Scientist: The surface in question is a largely hydrophobic patch of helix and loop on ClpS, a bacterial adapter for the ATP-dependent Clp protease. A nanobody covers it.

The target sequence is MRKRSPFPNILPPRADAGGPATAPGVIETISEETKTNLAPPWHVIVRNDPINLMTYVTMVFQKVFGYTRQKAERHMMEVHKRGQSIVWTGGREPAEHYVRVLQQYHLLALMEQAEP

The starting nanobody is DVQLQASGGGSVQAGGSLRLSCVASQNVSSFLLLGWYRQVPGSQRERVALIAGDETSYAGSVEGRFTISRDNAKNSIYLQMNNLKPEDSAVYYCRAIDDKSYWGQGTQVTVSS

Structure prediction before any mutation:
């Protein structure tokens, strides 16, 4: 249960101002995807598979998402060390596309809708 | 479409050596992952050796005995198998991955005691 301040929803409209609709961890995927009708976005998640080479996973993230090597390596290390990583977040249809592509590269990929 | 042709299998006594070859119909440098897998009847295919860029990985049961390599000029990957054991008997498949996964037809390796 959250302690709500006395000004939660009845107050000013918020917040928003065209800003992100979700928690901070999704900032880099909110760049103007207009199809996100204020519904929570979808997370694309890759889980660890001990058989995969770390270099291969890194290269897949660079190829699929266009990430820099450093960003792709960060996601790969999260997969390796924490068991999974949220590698992309955004609208449902692009998320479904990314899950299919990652699965074609034989990564353990799935998607989940973010919490409101 | 990509075609992979595996060869080099055969029968050998335990302790012997074999070299498997796999020739691709396009540049092997264009794939993100290349490798060798093996399968005995009644089991799933298992990873033997993988190569991505300059990184290689081996199943624990073959590490130190098997070496994967790549020759971009010949569009080929190889598996040098030394100190072979009866447990290494299987059909060996090469595999290449870019945005799709491709398999060779397999080559039989039989190691006699």
């Amino acid at each position: 249960m959250r302690k709500r301040s006395p000004f939660p929803n009845i107050l000013p409209p918020r917040a928003d101002a065209g800003g992100p609709a979700t928690a901070p961890g999704v900032i880099e995927t909110i760049s103007e995807e207009t199809k996100t009708n204020l519904a929570p976005p979808w997370h694309v998640i890759v889980r660890n598979d001990p058989i995969n080479l770390m270099t291969y996973v890194t290269m897949v993230f660079q190829k699929v998402f266009g990430y820099t090597r450093q960003k792709a390596e960060r996601h790969m290390m999260e997969v390796h060390k924490r068991g999974q990583s949220i590698v992309w977040t955004g609208g449902r249809e692009p998320a479904e596309h990314y899950v299919r592509v990652l699965q074609q590269y034989h990564l353990l990929a799935l998607m989940e809708q973010a919490e409101p | 479409d990509v075609q992979l042709q595996a060869s080099g299998g055969g029968s050998v006594q335990a302790g012997g050596s074999l070299r498997l070859s796999c020739v691709a119909s396009q540049n092997v440098s264009s794939f993100l992952l290349l490798g060798w897998y093996r399968q005995v009847p009644g089991s799933q295919r298992e990873r033997v050796a993988l190569i991505a860029g300059d990184e290689t990985s081996y199943a624990g049961s073959v590490e130190g005995r098997f070496t994967i390599s790549r020759d971009n000029a010949k569009n080929s990957i190889y598996l040098q198998m030394n100190n072979l054991k009866p447990e290494d008997s299987a059909v060996y498949y090469c595999r290449a991955i870019d945005d799709k996964s491709y398999w060779g037809q397999g080559t039989q390796v039989t190691v006699s005691s």

Colleague: Numbering runs sequentially along each chain, without an antibody scheme. All structures and binding changes here are computed predictions, not observations. Each design is compared with the parent sequence, the best one so far.

Scientist: The binder's Leu33, in CDR1, rests against target Tyr56. Is L33V favourable for binding?

Colleague: It is predicted to be unfavourable, and no reliable pose emerges. Valine is shorter and branches next to the backbone, so it may not reach the ring as leucine does.

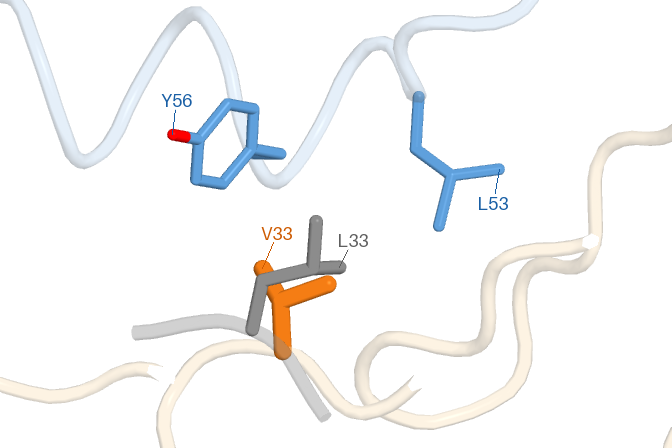
L33V near target Leu53 and Tyr56, with the old side chain gray, the new one orange and target residues blue. Each close-up shows one of several predicted models, with close polar atoms joined by dashes; the text follows the consensus of the predictions, so the two can differ.

Scientist: Binder Ile51, in CDR2, only grazes target Leu53. Should I51F enhance or reduce affinity?

Colleague: It is expected to reduce it, leaving the placement uncertain. So faint a contact explains little, though a bulky ring might disturb the nanobody's own packing.

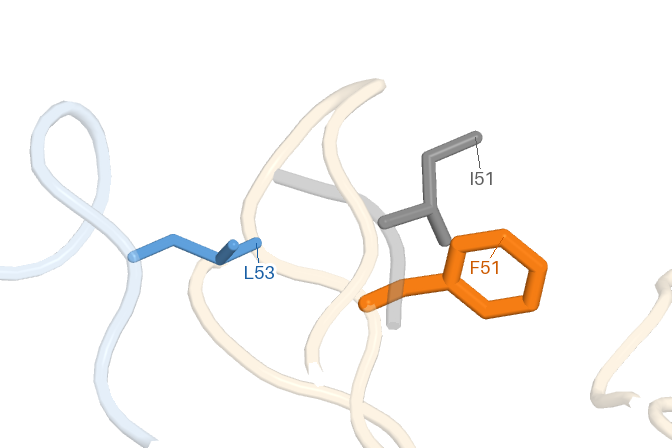
I51F near target Leu53.

Scientist: Could L50I+I51D+D98P boost binding? Binder Leu50 leans on target Leu53, which Ile51 grazes, and Asp98 in CDR3 brushes target Tyr105.

Colleague: No, predicted binding drops, with no dependable pose. Aspartate could put charge in a hydrophobic spot and proline could constrain CDR3, but their effects can't be separated from the isoleucine's.

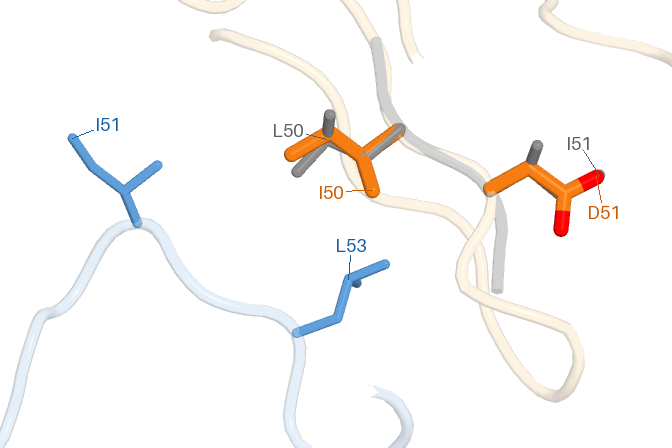
L50I and I51D, overlaid on the parent's pose, with target Ile51 and Leu53.

Scientist: Does L32F+E55K+D99N compromise binding? Binder Leu32 touches target Tyr56, Met59 and Tyr105. Glu55 lies against target Leu53 and Thr55, hydrogen-bonding to the threonine's side chain and backbone, while Asp99 skims target Tyr105.

Colleague: Yes, modelled binding is compromised and the pose is unresolved. Lysine cannot accept hydrogen bonds as glutamate does, which is one plausible cause among three changes.

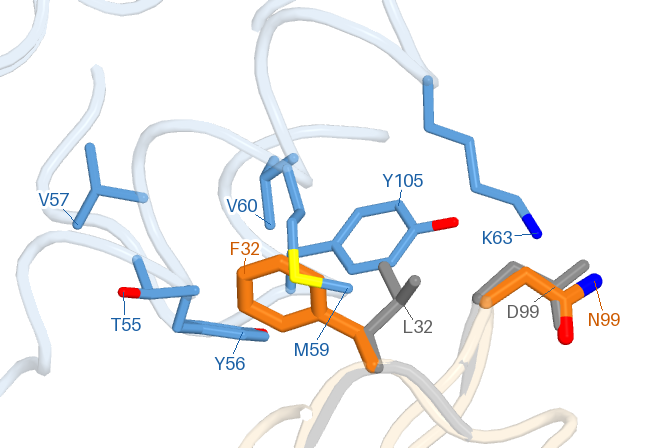
L32F and D99N, overlaid on the parent's pose, with target residues including Tyr56, Met59 and Tyr105.

Scientist: Back at binder Leu33, against target Tyr56, is L33I favourable or unfavourable?

Colleague: Unfavourable, by prediction, and without a clear pose. Isoleucine matches leucine in size but branches early like valine, suggesting that shape matters here.

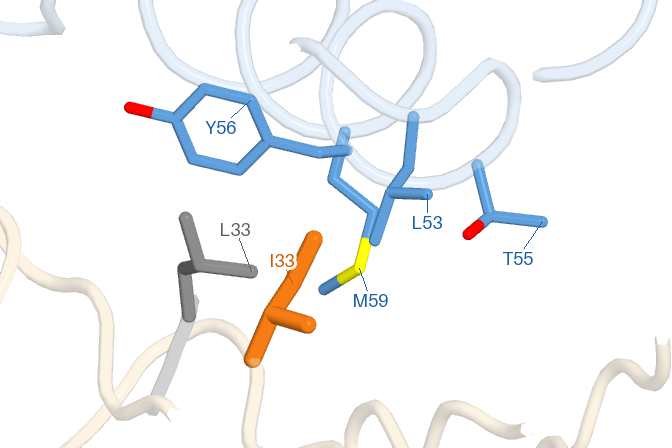
L33I with target Leu53, Thr55, Tyr56 and Met59.

Scientist: E55D shortens the binder's acid that lies on target Leu53 and bonds to Thr55. Is that affinity-enhancing or affinity-reducing?

Colleague: It is expected to be neither. Aspartate still touches and hydrogen-bonds to target Thr55, though it loses the backbone bond and Leu53. Keeping a carboxylate at the threonine may be enough. The parent sequence retains glutamate.

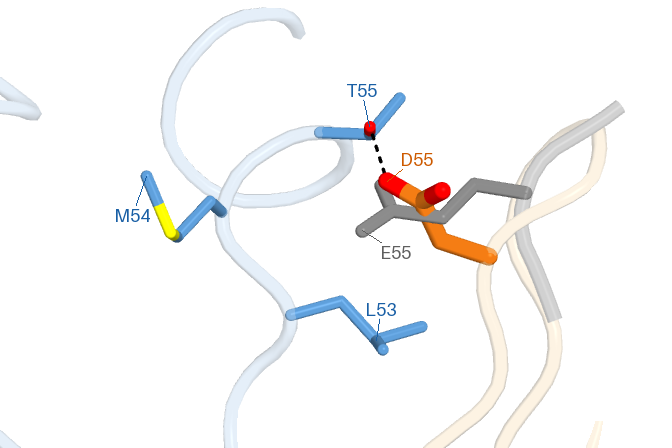
E55D with target Leu53, Met54 and Thr55.

Scientist: Binder Asp98 hardly reaches target Tyr105. Could D98T boost binding?

Colleague: No, predicted binding stays level, so it isn't kept. Threonine is just as peripheral, which probably explains this. Elsewhere, binder Glu55 picks up target Met54, and binder Ser101 leaves target His106.

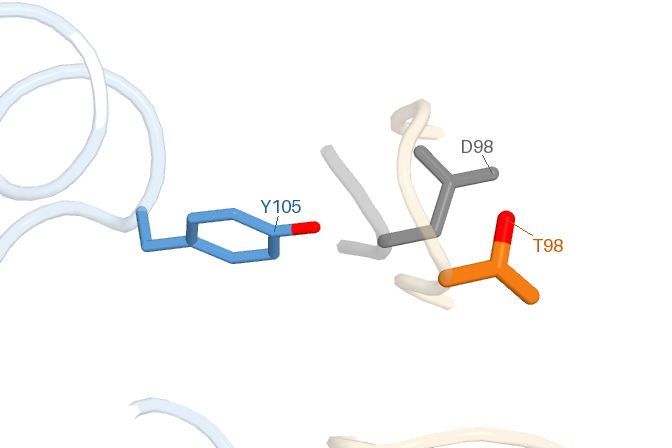
D98T beside target Tyr105.

Scientist: Tell me if L32M compromises binding. That CDR1 leucine sits against target Tyr56, Met59 and Tyr105.

Colleague: It doesn't; it strengthens predicted binding and enters the parent sequence. Methionine keeps those partners and adds target Val60 and Lys63, although binder Ser101 loses His106. A longer, flexible hydrophobic chain seems to follow the helix surface better.

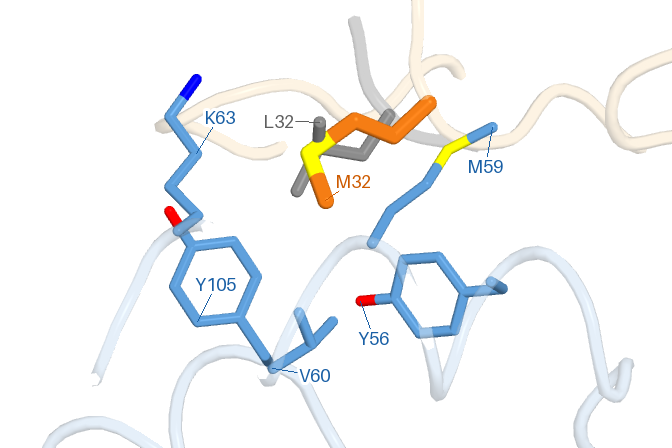
L32M with target Tyr56, Met59, Val60, Lys63 and Tyr105.

Scientist: Is E55V+R95L+I97F favourable? Binder Glu55 now touches target Leu53 and Met54, bonding to the Met54 and Thr55 backbone and the Thr55 side chain. In CDR3, Arg95 contacts and hydrogen-bonds to target His106, and Ile97 meets Tyr56.

Colleague: It is predicted to be strongly unfavourable, with no trustworthy pose. Valine and leucine can't make those side-chain hydrogen bonds, and phenylalanine may crowd the tyrosine. No single change can be blamed.

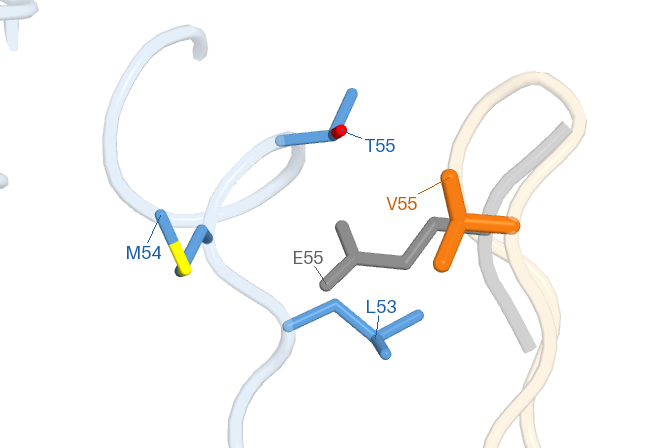
E55V, overlaid on the parent's pose, with target Leu53, Met54 and Thr55.

Scientist: What about R95H, replacing the binder's arginine that touches and bonds to target His106? Does affinity rise or fall?

Colleague: Neither is expected, and arginine stays. Histidine touches His106 without the hydrogen bond, and binder Ala52 loses target Thr55. Gains elsewhere may compensate: framework Arg47 forms a salt bridge with target Asp49 and a hydrogen bond with Asn52, while binder Leu50 reaches target Ile51.

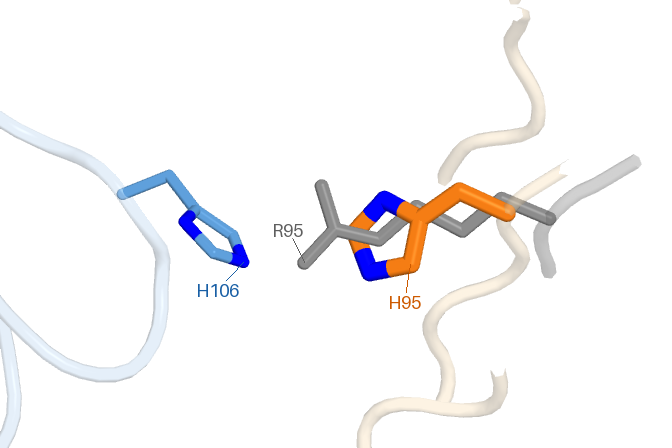
R95H beside target His106.

Scientist: Could G53R+D98K+S101D boost binding? Binder Gly53 and Ser101 have no consistent target contact, and Asp98 grazes target Tyr105.

Colleague: Yes, predicted binding rises, and all three join the parent sequence. Arg53 lies along target Thr55 and Met59, despite the like charge of target Arg69 nearby. Lys98 brushes target Lys63 and Tyr105, and Asp101 hydrogen-bonds to target His106. The added packing and the bond could both help, but this design doesn't separate them.

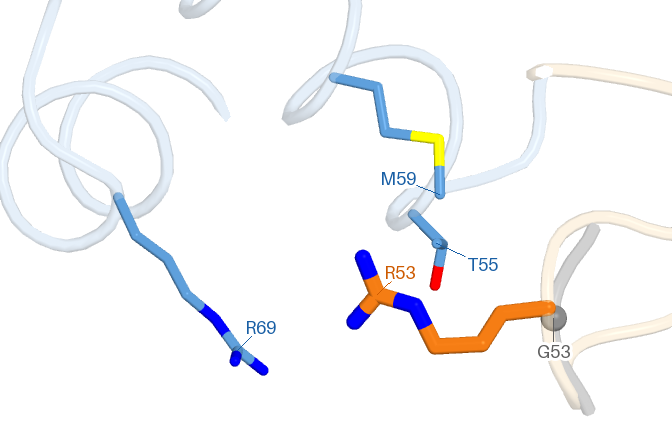
G53R with target Thr55, Met59 and Arg69.

Scientist: Binder Leu50 rests on target Leu53. Does L50Y compromise binding?

Colleague: Yes, severely in the prediction, and no convincing pose remains. There may be too little room beside the target's loop for an aromatic ring.

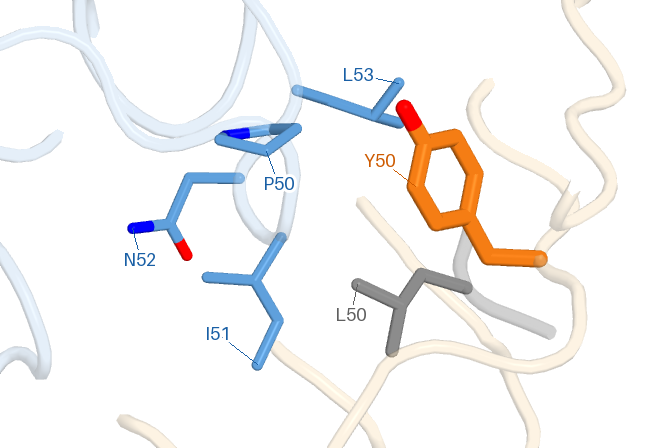
L50Y with target Pro50, Ile51, Asn52 and Leu53.

Scientist: Binder Ile97 now contacts both target Tyr56 and Tyr105. Is I97Q favourable or unfavourable?

Colleague: Predicted to be very unfavourable, with the binding mode left uncertain. A polar amide is probably a poor substitute for a compact hydrocarbon against two aromatic rings.

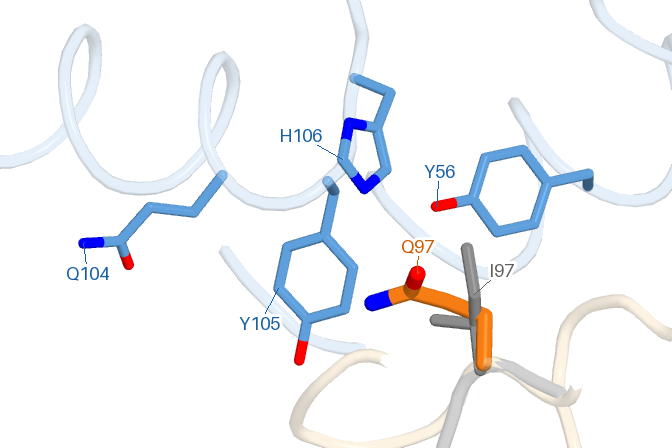
I97Q, overlaid on the parent's pose, with target Tyr56, Gln104, Tyr105 and His106.

Scientist: L50N puts an amide where the binder's leucine meets target Leu53. Is it enhancing or reducing?

Colleague: It is expected to enhance affinity, and it is carried forward. Asparagine only skims Leu53, so the contacts don't explain the gain. Together with the tyrosine result, it hints that less bulk suits this position.

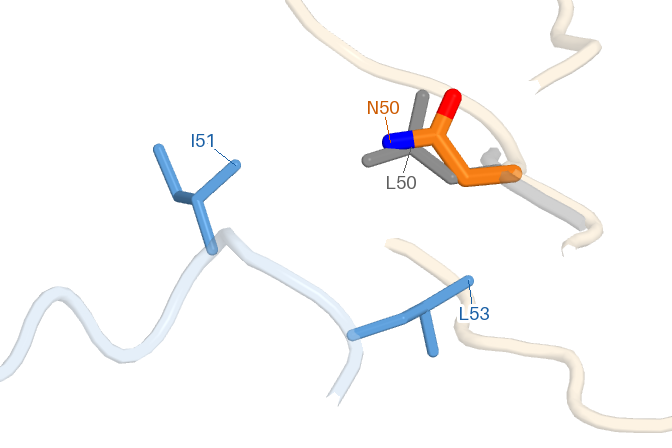
L50N with target Ile51 and Leu53.

Scientist: Binder Leu33 still sits on target Tyr56. Could L33I boost binding in this updated parent sequence?

Colleague: No, predicted binding falls sharply, and the pose is again unreliable. The changes elsewhere apparently haven't made room for early branching.

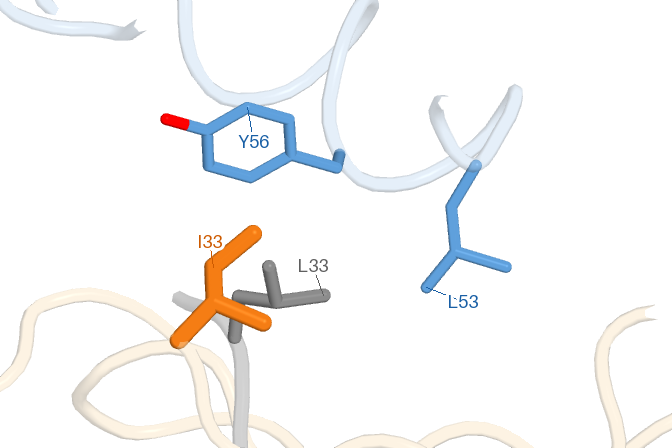
L33I with target Leu53 and Tyr56.

Scientist: Does M32L+L33Y+I97L compromise binding? Binder Met32 spans target Tyr56, Met59, Val60, Lys63 and Tyr105. Leu33 shares Tyr56, and Ile97 touches both tyrosines.

Colleague: Yes, modelled binding suffers badly, with no settled pose. All three neighbours of target Tyr56 change shape together, which probably spoils the fit. Leucine at 32 was already predicted to be weaker, but each change's share is unknown.

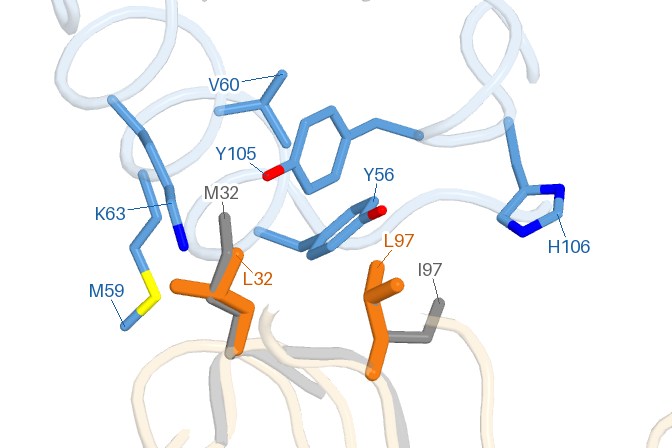
M32L and I97L, overlaid on the parent's pose, with target residues including Tyr56, Met59 and Tyr105.

Scientist: Binder Asp101 touches and hydrogen-bonds to target His106. Is the reversal, D101S, favourable?

Colleague: It is computed to be unfavourable. Serine scarcely reaches the histidine, and the bond disappears. This isolates one of the three earlier changes and suggests that the carboxylate contributes in its own right.

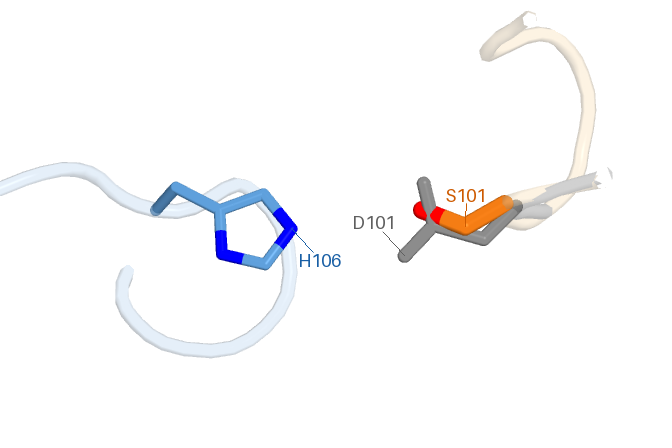
D101S beside target His106, with the parent overlaid on the new pose.

Scientist: Binder Met32 stretches from target Tyr56 and Tyr105 across Met59 and Val60 to Lys63. Would M32V enhance or reduce affinity?

Colleague: A large reduction is expected, and no credible pose is found. Valine is presumably too short to cover that stretch, fitting methionine's advantage over leucine.

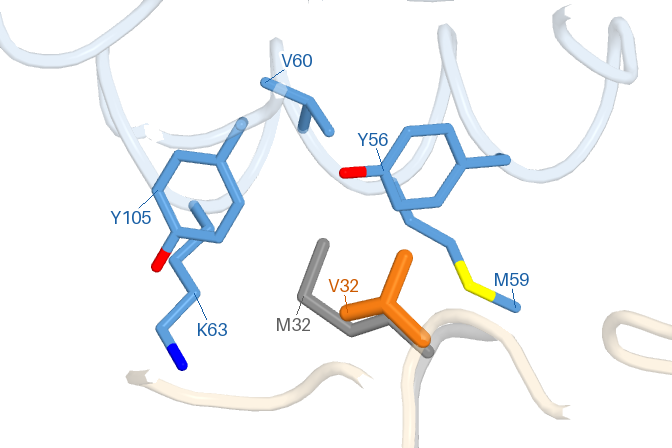
M32V, overlaid on the parent's pose, with target Tyr56, Met59, Val60, Lys63 and Tyr105.

Scientist: Binder Arg95 hydrogen-bonds to target His106. Could R95H boost binding in the present parent sequence?

Colleague: Yes, predicted binding improves, and it is kept. His95 has no lasting target contact, but the backbone of binder Lys98 gains a hydrogen bond to target Lys63, while binder Ala52 loses target Leu53. The same change looked neutral earlier. Perhaps Asp101 now satisfies His106 and a smaller neighbour lets CDR3 settle, though the contacts don't establish that.

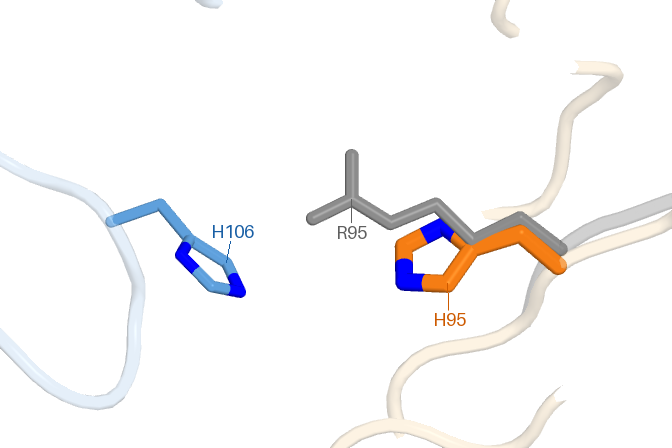
R95H with target His106.

Scientist: Which design comes out best overall?

Colleague: That one, carrying L32M+L50N+G53R+R95H+D98K+S101D. Its predicted binding is far better than the starting nanobody's, and its interface is modelled with confidence.

Its sequence is DVQLQASGGGSVQAGGSLRLSCVASQNVSSFMLLGWYRQVPGSQRERVANIARDETSYAGSVEGRFTISRDNAKNSIYLQMNNLKPEDSAVYYCHAIKDKDYWGQGTQVTVSS

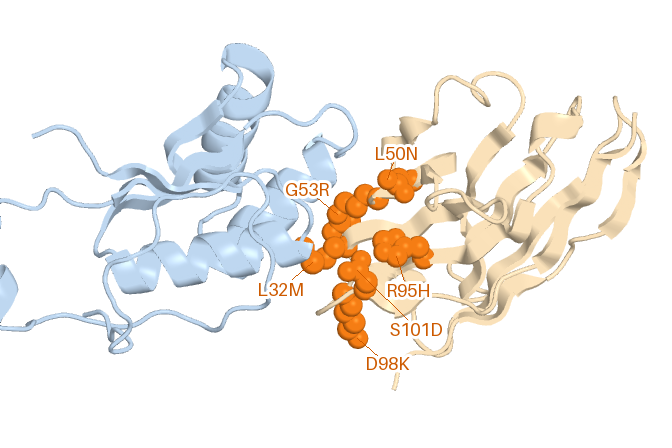
The whole final complex, with the target pale blue, the binder pale orange and side chains that differ from the start as orange spheres.

Scientist: So what does this target want from a binder?

Colleague: The predictions favour closely fitted hydrophobic side chains around target Tyr56 and Tyr105. That means a long, flexible methionine at binder position 32, leucine at 33 and isoleucine at 97.

Around that centre, they favour an acid at binder 55 to hydrogen-bond with target Thr55, and aspartate at 101 for target His106. Binder Arg53 adds contact with target Thr55 and Met59, though neither it nor Lys98 is assessed alone. Binder Arg47 and Ser57 cover the target's loop at Ile51 and Leu53. Asparagine is preferred at binder 50, and histidine at 95 once the other changes are present.

They argue against valine at binder 32, early branching at 33, aromatic bulk at 50 or 51, and glutamine at 97. Removing the acid at 55 also looks risky, although that evidence comes only from combined changes.